Target, a RelE/StbE family addiction module toxin from Parabacteroides: MVKLVWTTCARKQLKNIKQYYKEMASEKVAMSIILQIQQTAQLLTDQPCLGKLEPALINEPEGFRSIIEGNYKIVYWVEKNTIRIVTVFDTRQAPDKLKNLFNL

Starting binder, a 126-residue nanobody: QVQLVESGGGLVQAGGSLRLSCAASGNLSGFSQTGWYRQTPGSQRELVATILSINTNYAGNTNYVDSVKGRFTISGDNAKNTVYLQMSSLKPEDTAVYYCNLLLVDLDDLEFYTYWGQGTQVTVSS

A model of the two together, with the target as the first chain:
Amino acid sequence: MVKLVWTTCARKQLKNIKQYYKEMASEKVAMSIILQIQQTAQLLTDQPCLGKLEPALINEPEGFRSIIEGNYKIVYWVEKNTIRIVTVFDTRQAPDKLKNLFNL
Amino acid sequence: QVQLVESGGGLVQAGGSLRLSCAASGNLSGFSQTGWYRQTPGSQRELVATILSINTNYAGNTNYVDSVKGRFTISGDNAKNTVYLQMSSLKPEDTAVYYCNLLLVDLDDLEFYTYWGQGTQVTVSS
């Protein structure tokens, strides 16, 4: 079974998402969205290459991929038997913001 | 640690009903989502249904895959820490191993925990 790891950056983005929906709706709504993101990411343990190569990061050697949950991209890469979720990116932002997270 | 034990699988004729149970043990405080997945040989696991829990209180936020809507109902019993999948109008296509899954998140650090049951076989004969 492939391992799923959430990086510090990914967890920070989830905290931002939680705070946003807690303010705009409720904690129940916020945590429901967080759990949906977790559920969608869990699919990667069965299918590590389920996500498409991420166009904004196509020049990076890791081979970053992404899958969609609601308004968010779950951006990850596969290292041996580990899937590393590197960020959860709001698709309503410009793609340059995704590149900027990787200091490009 | 959390442990999940499924029960209630078996052989049933098409059009029949079964109720699957997923009993959870361990510390479940916080936000969690319990789900049922199913798998046939040679295929990937397919999500069937989910239900949200807040400190072991099932909140009724349920979701279903389209193929089971109107036939399956997910519910929870707070006192027993148990989630049920009531399956009605069963079809041969519903034949699979059904797995209980629990996604648990720590509210402070957003640490994720994933737990799986061992699976229970459901066989629907025509």
């Amino acid at each position: 079974m492939v391992k799923l790891v959430w990086t510090t950056c990914a967890r920070k983005q989830l905290k931002n998402i939680k705070q946003y929906y807690k303010e705009m709706a409720s904690e129940k709504v916020a945590m429901s969205i967080i759990l949906q993101i977790q559920q969608t990411a869990q699919l990667l343990t069965d299918q590590p290459c389920l996500g498409k190569l991420e166009p904004a990061l196509i020049n990076e050697p890791e081979g970053f991929r992404s899958i969609i949950e609601g308004n968010y991209k779950i951006v990850y890469w596969v290292e041996k038997n580990t899937i590393r979720i590197v960020t959860v990116f709001d698709t309503r932002q410009a793609p340059d913001k995704l590149k900027n997270l990787f200091n490009l | 640690q959390v442990q999940l034990v499924e029960s209630g699988g078996g052989l049933v004729q098409a059009g029949g009903s079964l109720r699957l149970s997923c009993a959870a043990s361990g510390n479940l405080s916080g936000f969690s989502q319990t789900g049922w997945y199913r798998q046939t040989p040679g295929s990937q696991r397919e999500l069937v249904a989910t239900i949200l829990s807040i400190n072991t209180n099932y909140a009724g936020n349920t979701n279903y895959v389209d193929s089971v809507k109107g036939r399956f109902t997910i519910s929870g019993d707070n006192a027993k820490n148990t989630v049920y999948l009531q399956m009605s109008s069963l079809k041969p296509e519903d034949t699979a191993v059904y797995y209980c899954n629990l996604l648990l998140v720590d509210l402070d650090d957003l640490e994720f925990y994933t737990y799986w049951g061992q699976g229970t076989q459901v066989t629907v004969s025509s």

The site was largely helical, with nonpolar target residues L14, M31, I34 and L35, and W6 from a strand, lying among charged side chains and the glutamines Q38, Q39 and Q42. The nanobody approached it with all three CDR loops, chiefly CDR3. Numbering is sequential along each chain and follows no antibody scheme. All structures and binding effects described here were computed, not measured. Each design was made from, and compared with, the best one so far, called the working design.

The first mutation was Q33W in CDR1, where the glutamine lay against target L35 and hydrogen-bonded to target Q39. Following this change, the complex showed impaired predicted binding. No reliable pose emerged, perhaps because the bulky indole could not fit where the slender amide had been.

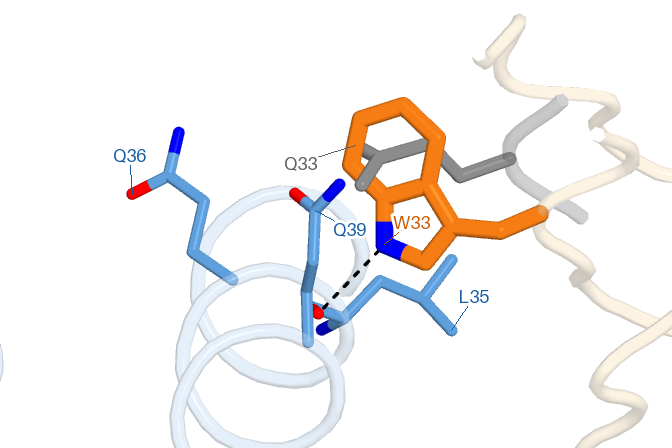
Binder Q33W beside target L35, Q36 and Q39, with the old side chain gray, the new one orange and target residues blue. The close-ups each come from a single predicted structure, whose polar contacts are dashed; the text counts only contacts that most of the models share.

F112T replaced a CDR3 ring that nestled among target W6, L14, I34 and Q38. The computed verdict was a large loss, and the binder could not be placed with confidence. Threonine was probably too short and polar to cover this mostly hydrophobic patch.

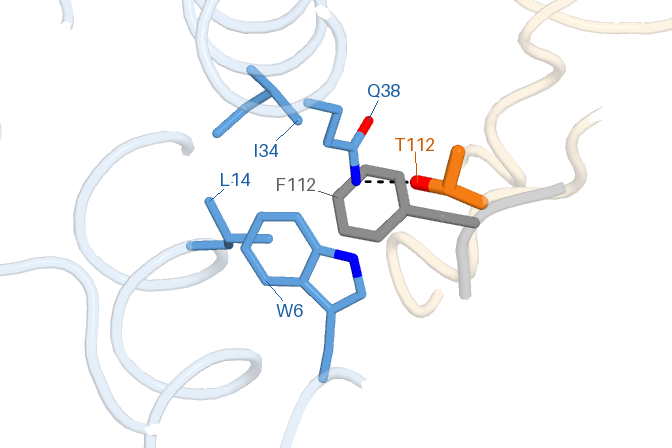
Binder F112T with target W6, L14, I34 and Q38.

F31V, Q33S and F112L were then combined. Besides the contacts of Q33 and F112, this affected those of CDR1 residue F31 with target E27 and M31. The design was predicted to be about indistinguishable from the working design and was not kept. V31 met target M31 and L35, S33 retained L35 without the Q39 hydrogen bond, and L112 retained W6, L14 and Q38. Binder L52 left target K28. The smaller side chains seemed tolerable together, although opposing effects may have canceled.

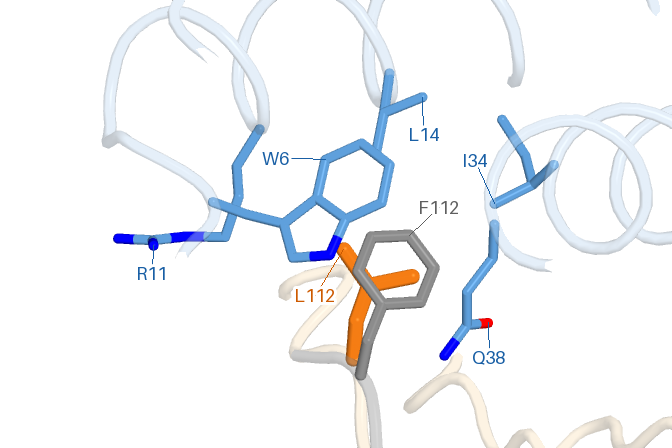
Binder F112L with target W6, R11, L14, I34 and Q38.

S32A and Q33R in CDR1 came with T50V in CDR2. Binder S32 and T50 had only grazed target L35 and Q39, respectively, while Q33 engaged both. The predicted outcome was a large loss of affinity, with no dependable pose. A long, charged arginine may have crowded that space, but its effect was not isolated.

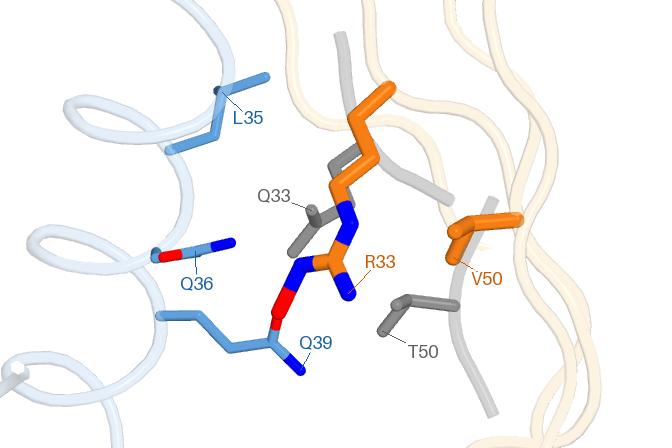
Binder Q33R and T50V near target L35, Q36 and Q39.

The next design carried L28I and F31Y in CDR1 and L110M in CDR3. Binder L28 had no lasting target contact, F31 rested on target E27 and M31, and L110 on target L14 and K15. Predicted binding improved, and this became the working design. I28 still made no stable contact, but Y31 added target K28, M110 added target R11 and K18, and binder D109 gained a backbone hydrogen bond to R11. Flexible methionine plausibly suited the hydrocarbon stems of those basic residues, and tyrosine the charged surroundings of M31, though neither could be credited alone.

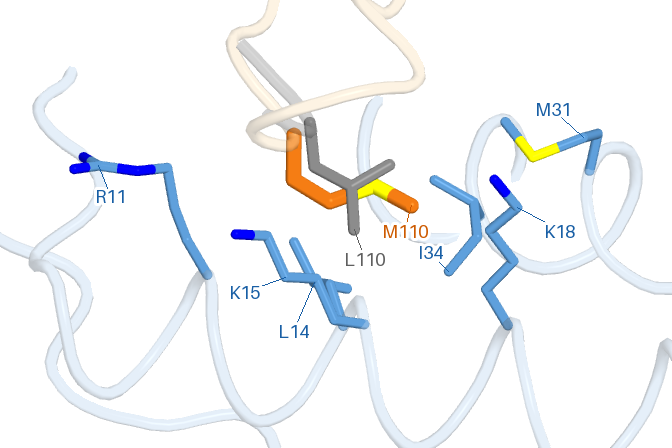
Binder L110M among target R11, L14, K15, K18, M31 and I34.

Y31D, D109N and F112W altered the tyrosine on target E27, K28 and M31, the aspartate linked to target R11, and the ring in the target W6 patch. The computed verdict was a large loss, and the pose was unresolved. Aspartate could have been repelled by E27, or tryptophan could have overfilled the patch.

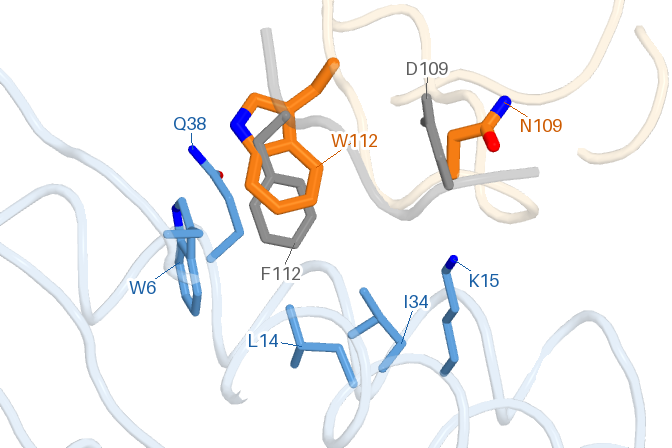
Binder F112W and D109N near target W6, L14, K15, I34 and Q38.

Y113P changed a CDR3 residue that held target Q38 through a backbone hydrogen bond. The design was predicted to bind more loosely than the working design. P113 made no persistent contact, binder L103 lost target Q39, and binder T114 lost its hydrogen bond to target Q42. Proline lacks an amide hydrogen and restricts the backbone, so it probably disturbed this whole stretch.

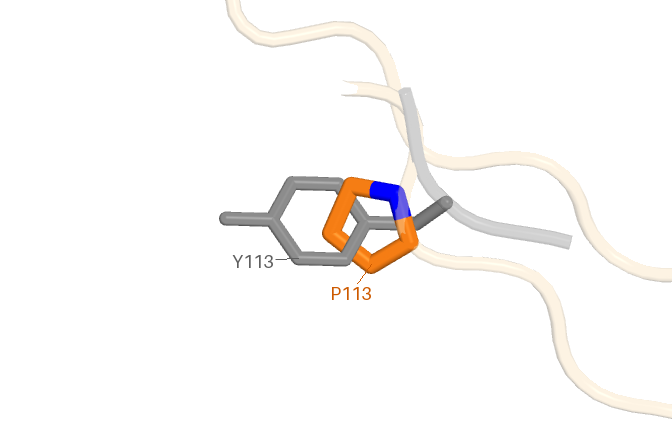
Binder Y113P, with no target residue close enough to be drawn.

V105Q exchanged a CDR3 valine that leaned on target M31. The predicted outcome was a loss of affinity. Q105 still touched M31, and binder framework residue L47 reached target Q39, but the bond from binder D109 to target R11 disappeared. A compact nonpolar residue may have supported the loop better on this hydrophobic surface.

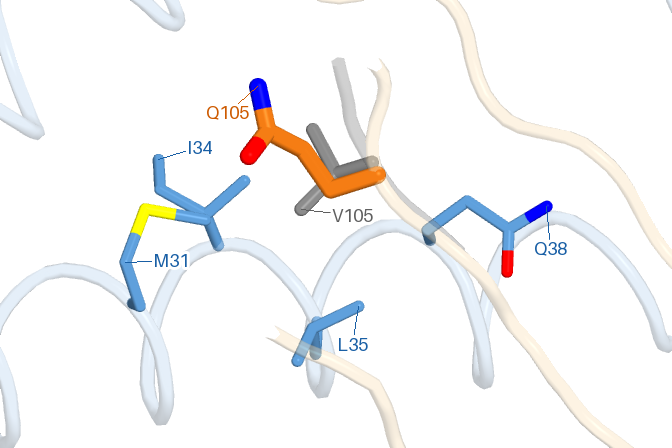
Binder V105Q with target M31, I34, L35 and Q38.

S53A was paired with F112L. Binder S53, in CDR2, had no regular target contact, whereas F112 still met target W6, L14, I34 and Q38. The complex showed greatly improved predicted binding, and both mutations entered the working design. A53 stayed off the target, L112 kept all its predecessor's partners except I34, and binder M110 lost target K18. These contacts did not explain the gain. Leucine may have fitted more comfortably, or alanine may have influenced CDR2 shape; F112L had earlier been part of a neutral combination.

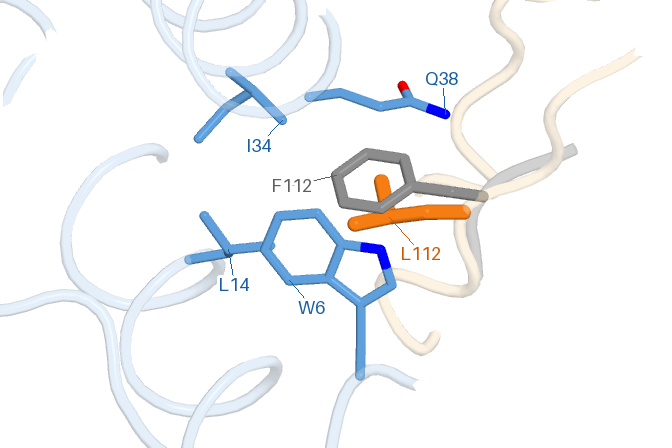
Binder F112L against target W6, L14, I34 and Q38.

L112D and T114D put acids in place of the leucine on target W6, L14 and Q38 and the CDR3 threonine on target Q42. The computed verdict was a large loss, with no credible pose. Burying a carboxylate against W6 and L14 would be costly, although T114D may also have contributed.

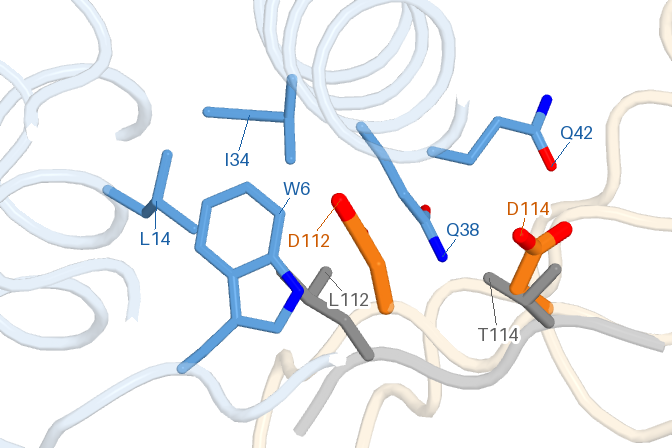
Binder L112D and T114D, laid onto the earlier design's pose, with target W6, L14, I34, Q38 and Q42.

L103Y and L104F enlarged adjacent CDR3 residues. L103 lay across target Q38 and Q39, while L104 only brushed Q38. The design was predicted to bind far more loosely than the working design. Yet Y103 added target Q42, F104 remained peripheral, and binder T114 gained a hydrogen bond to target Q38. The contacts offered no explanation, though the rings might have strained the loop.

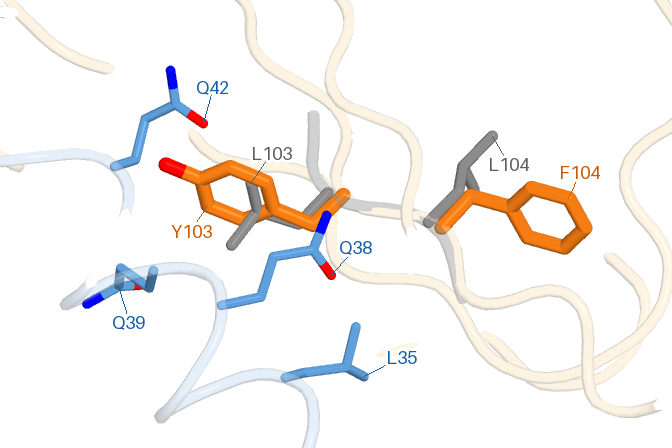
Binder L103Y and L104F near target L35, Q38, Q39 and Q42.

Y31V and M110L shortened the tyrosine on target E27, K28 and M31 and the methionine then touching target L14, K15 and I34. The predicted outcome was a large loss of affinity. V31 met only target M31 and L35, L110 lost I34, and binder D109 no longer bonded to target R11. Reduced reach at either position was a plausible cause.

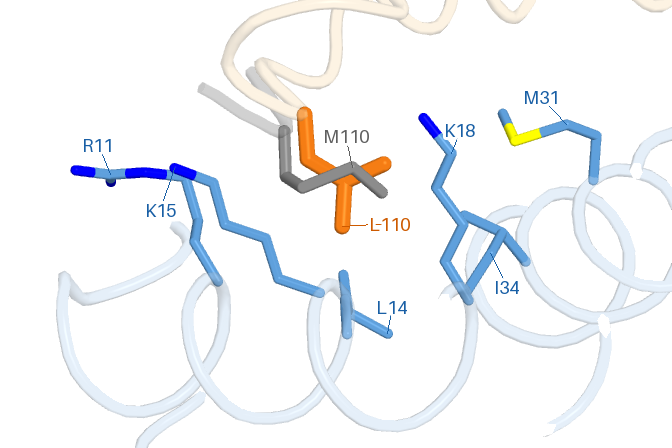
Binder M110L with target R11, L14, K15, K18, M31 and I34.

L52Q replaced a CDR2 leucine resting on target K28. Following this mutation, the complex showed improved predicted binding, and it became the working design. Q52 lay against target M31, S32 and L35. Binder Y31 traded target K28 for K18 and L35, and binder I54 gained target E27, while binder Q44 and V105 lost target Q47 and M31, respectively. Glutamine, with a hydrocarbon stem and polar tip, probably suited this mixed surface and let the loops settle differently.

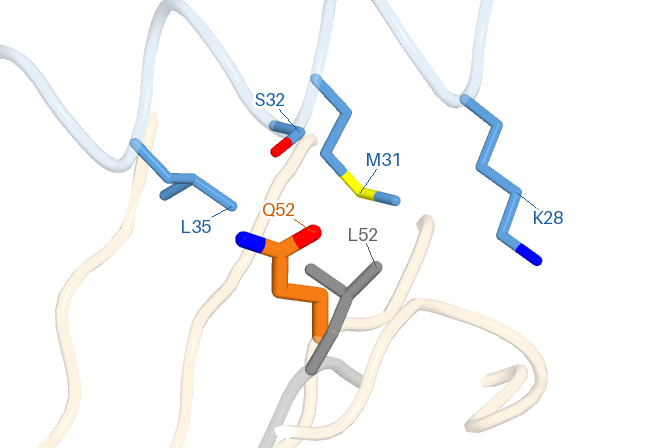
Binder L52Q with target K28, M31, S32 and L35.

L104R introduced a charge where leucine had scarcely reached target Q38. The computed verdict was about neutral, and the mutation was not retained. R104 was equally marginal, suggesting that this side chain pointed mostly away from the interface.

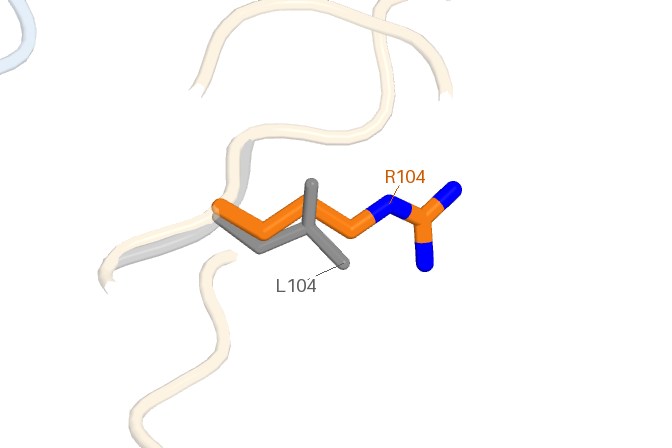
Binder L104R, with no target residue near enough to be shown.

Q33L, L103Q and L107E were introduced together. Q33 had engaged target L35 and Q39, L103 target Q38 and Q39, and CDR3 residue L107 had skimmed target K18 and E27. Predicted binding was far looser than for the working design. All the new side chains made only glancing contacts, and E107 formed no salt bridge with nearby target K15 or K18. Binder L112 lost target W6 and L14, and binder M110 lost target R11. New contacts from binder Y31, Q52 and V105 apparently failed to offset this displacement of CDR3.

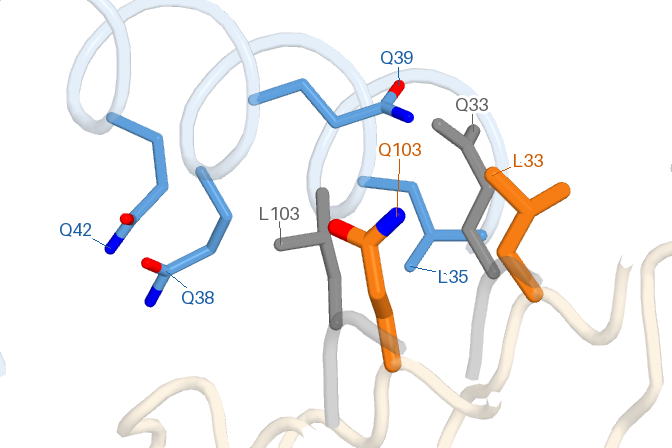
Binder L103Q and Q33L near target L35, Q38, Q39 and Q42.

Another design combined Q33S and L103Q, at the same positions beside target Q39, with M110L, where methionine spanned target R11, L14, K15 and K18. The predicted outcome was a large loss of affinity. S33 made little contact, Q103 hydrogen-bonded to Q39, and L110 exchanged R11 for target M31 and a backbone bond to target Q38. Binder Y113 lost its own bond to Q38, and binder L112 moved from target W6 and L14 to Q42. CDR3 seemed to have slipped along the site, giving up hydrophobic packing that the new hydrogen bonds did not replace.

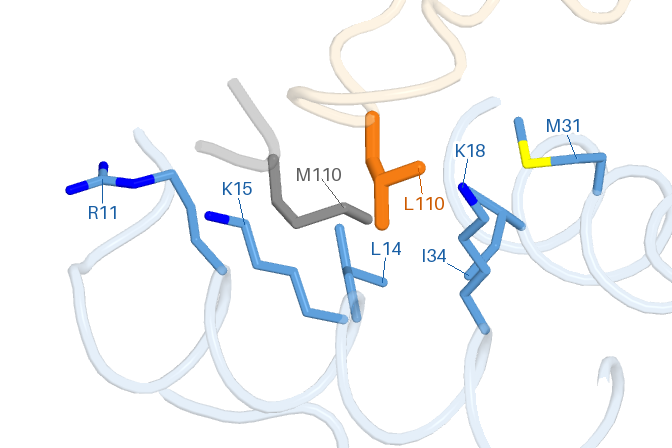
Binder M110L amid target R11, L14, K15, K18, M31 and I34.

Y31V, S32Y and L103Q formed a further combination. Y31 had covered target K18, E27, M31 and L35 and hydrogen-bonded to E27, binder S32 had lightly touched L35, and L103 had rested on target Q38 and Q39. The complex showed severely impaired predicted binding and no trustworthy pose. Losing the tyrosine at 31, crowding position 32 or making position 103 polar could each have been responsible.

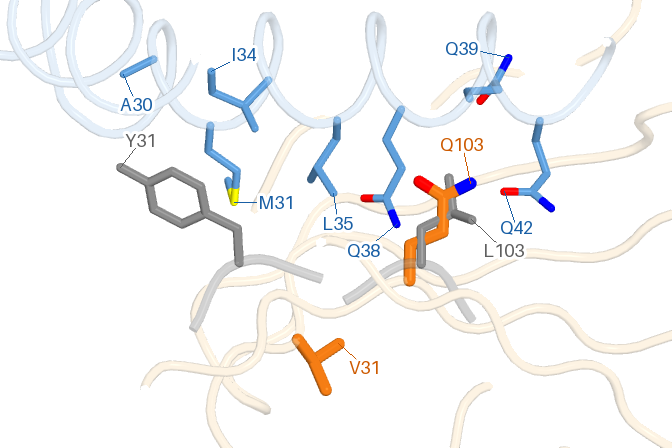
Binder Y31V and L103Q, laid onto the earlier design's pose, with target M31, I34, L35, Q38, Q39 and Q42.

The best design overall carried L28I, F31Y, L52Q, S53A, L110M and F112L. It was predicted to bind far better than the starting nanobody, with a confidently modelled interface.

Final binder: QVQLVESGGGLVQAGGSLRLSCAASGNISGYSQTGWYRQTPGSQRELVATIQAINTNYAGNTNYVDSVKGRFTISGDNAKNTVYLQMSSLKPEDTAVYYCNLLLVDLDDMELYTYWGQGTQVTVSS

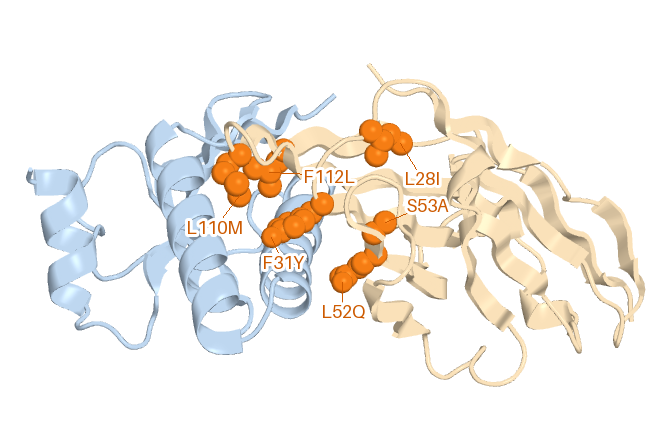
The whole final complex, with the target pale blue, the binder pale orange and side chains that differ from the start as orange spheres.

Against this target, the predictions favored a hydrophobic CDR3 anchor: leucine at binder position 112 on target W6 and L14, and flexible methionine at 110 along target R11, L14, K15 and K18. Nonpolar V105 and L103 covered target I34 and the Q38/Q39 pair. Polar links framed this packing, from binder D109 and E111 to target R11, the Y113 backbone to target Q38, T114 to target Q42, and framework R45 to target D46. Around target E27, M31, L35 and Q39, the predictions favored side chains with both polar and nonpolar character, namely binder Y31, Q33 and Q52. Binder position 104 tolerated arginine, and the roles of I28 and A53 remained unclear.

Single mutations argued against tryptophan at binder position 33, glutamine at 105, threonine at 112 and proline at 113. Evidence against charge or extra bulk at 112, glutamine or tyrosine at 103, and shorter side chains at 31 and 110 came only from combinations and was less certain. Added contacts did not reliably improve predicted affinity, particularly when binder L112 was drawn away from target W6 and L14.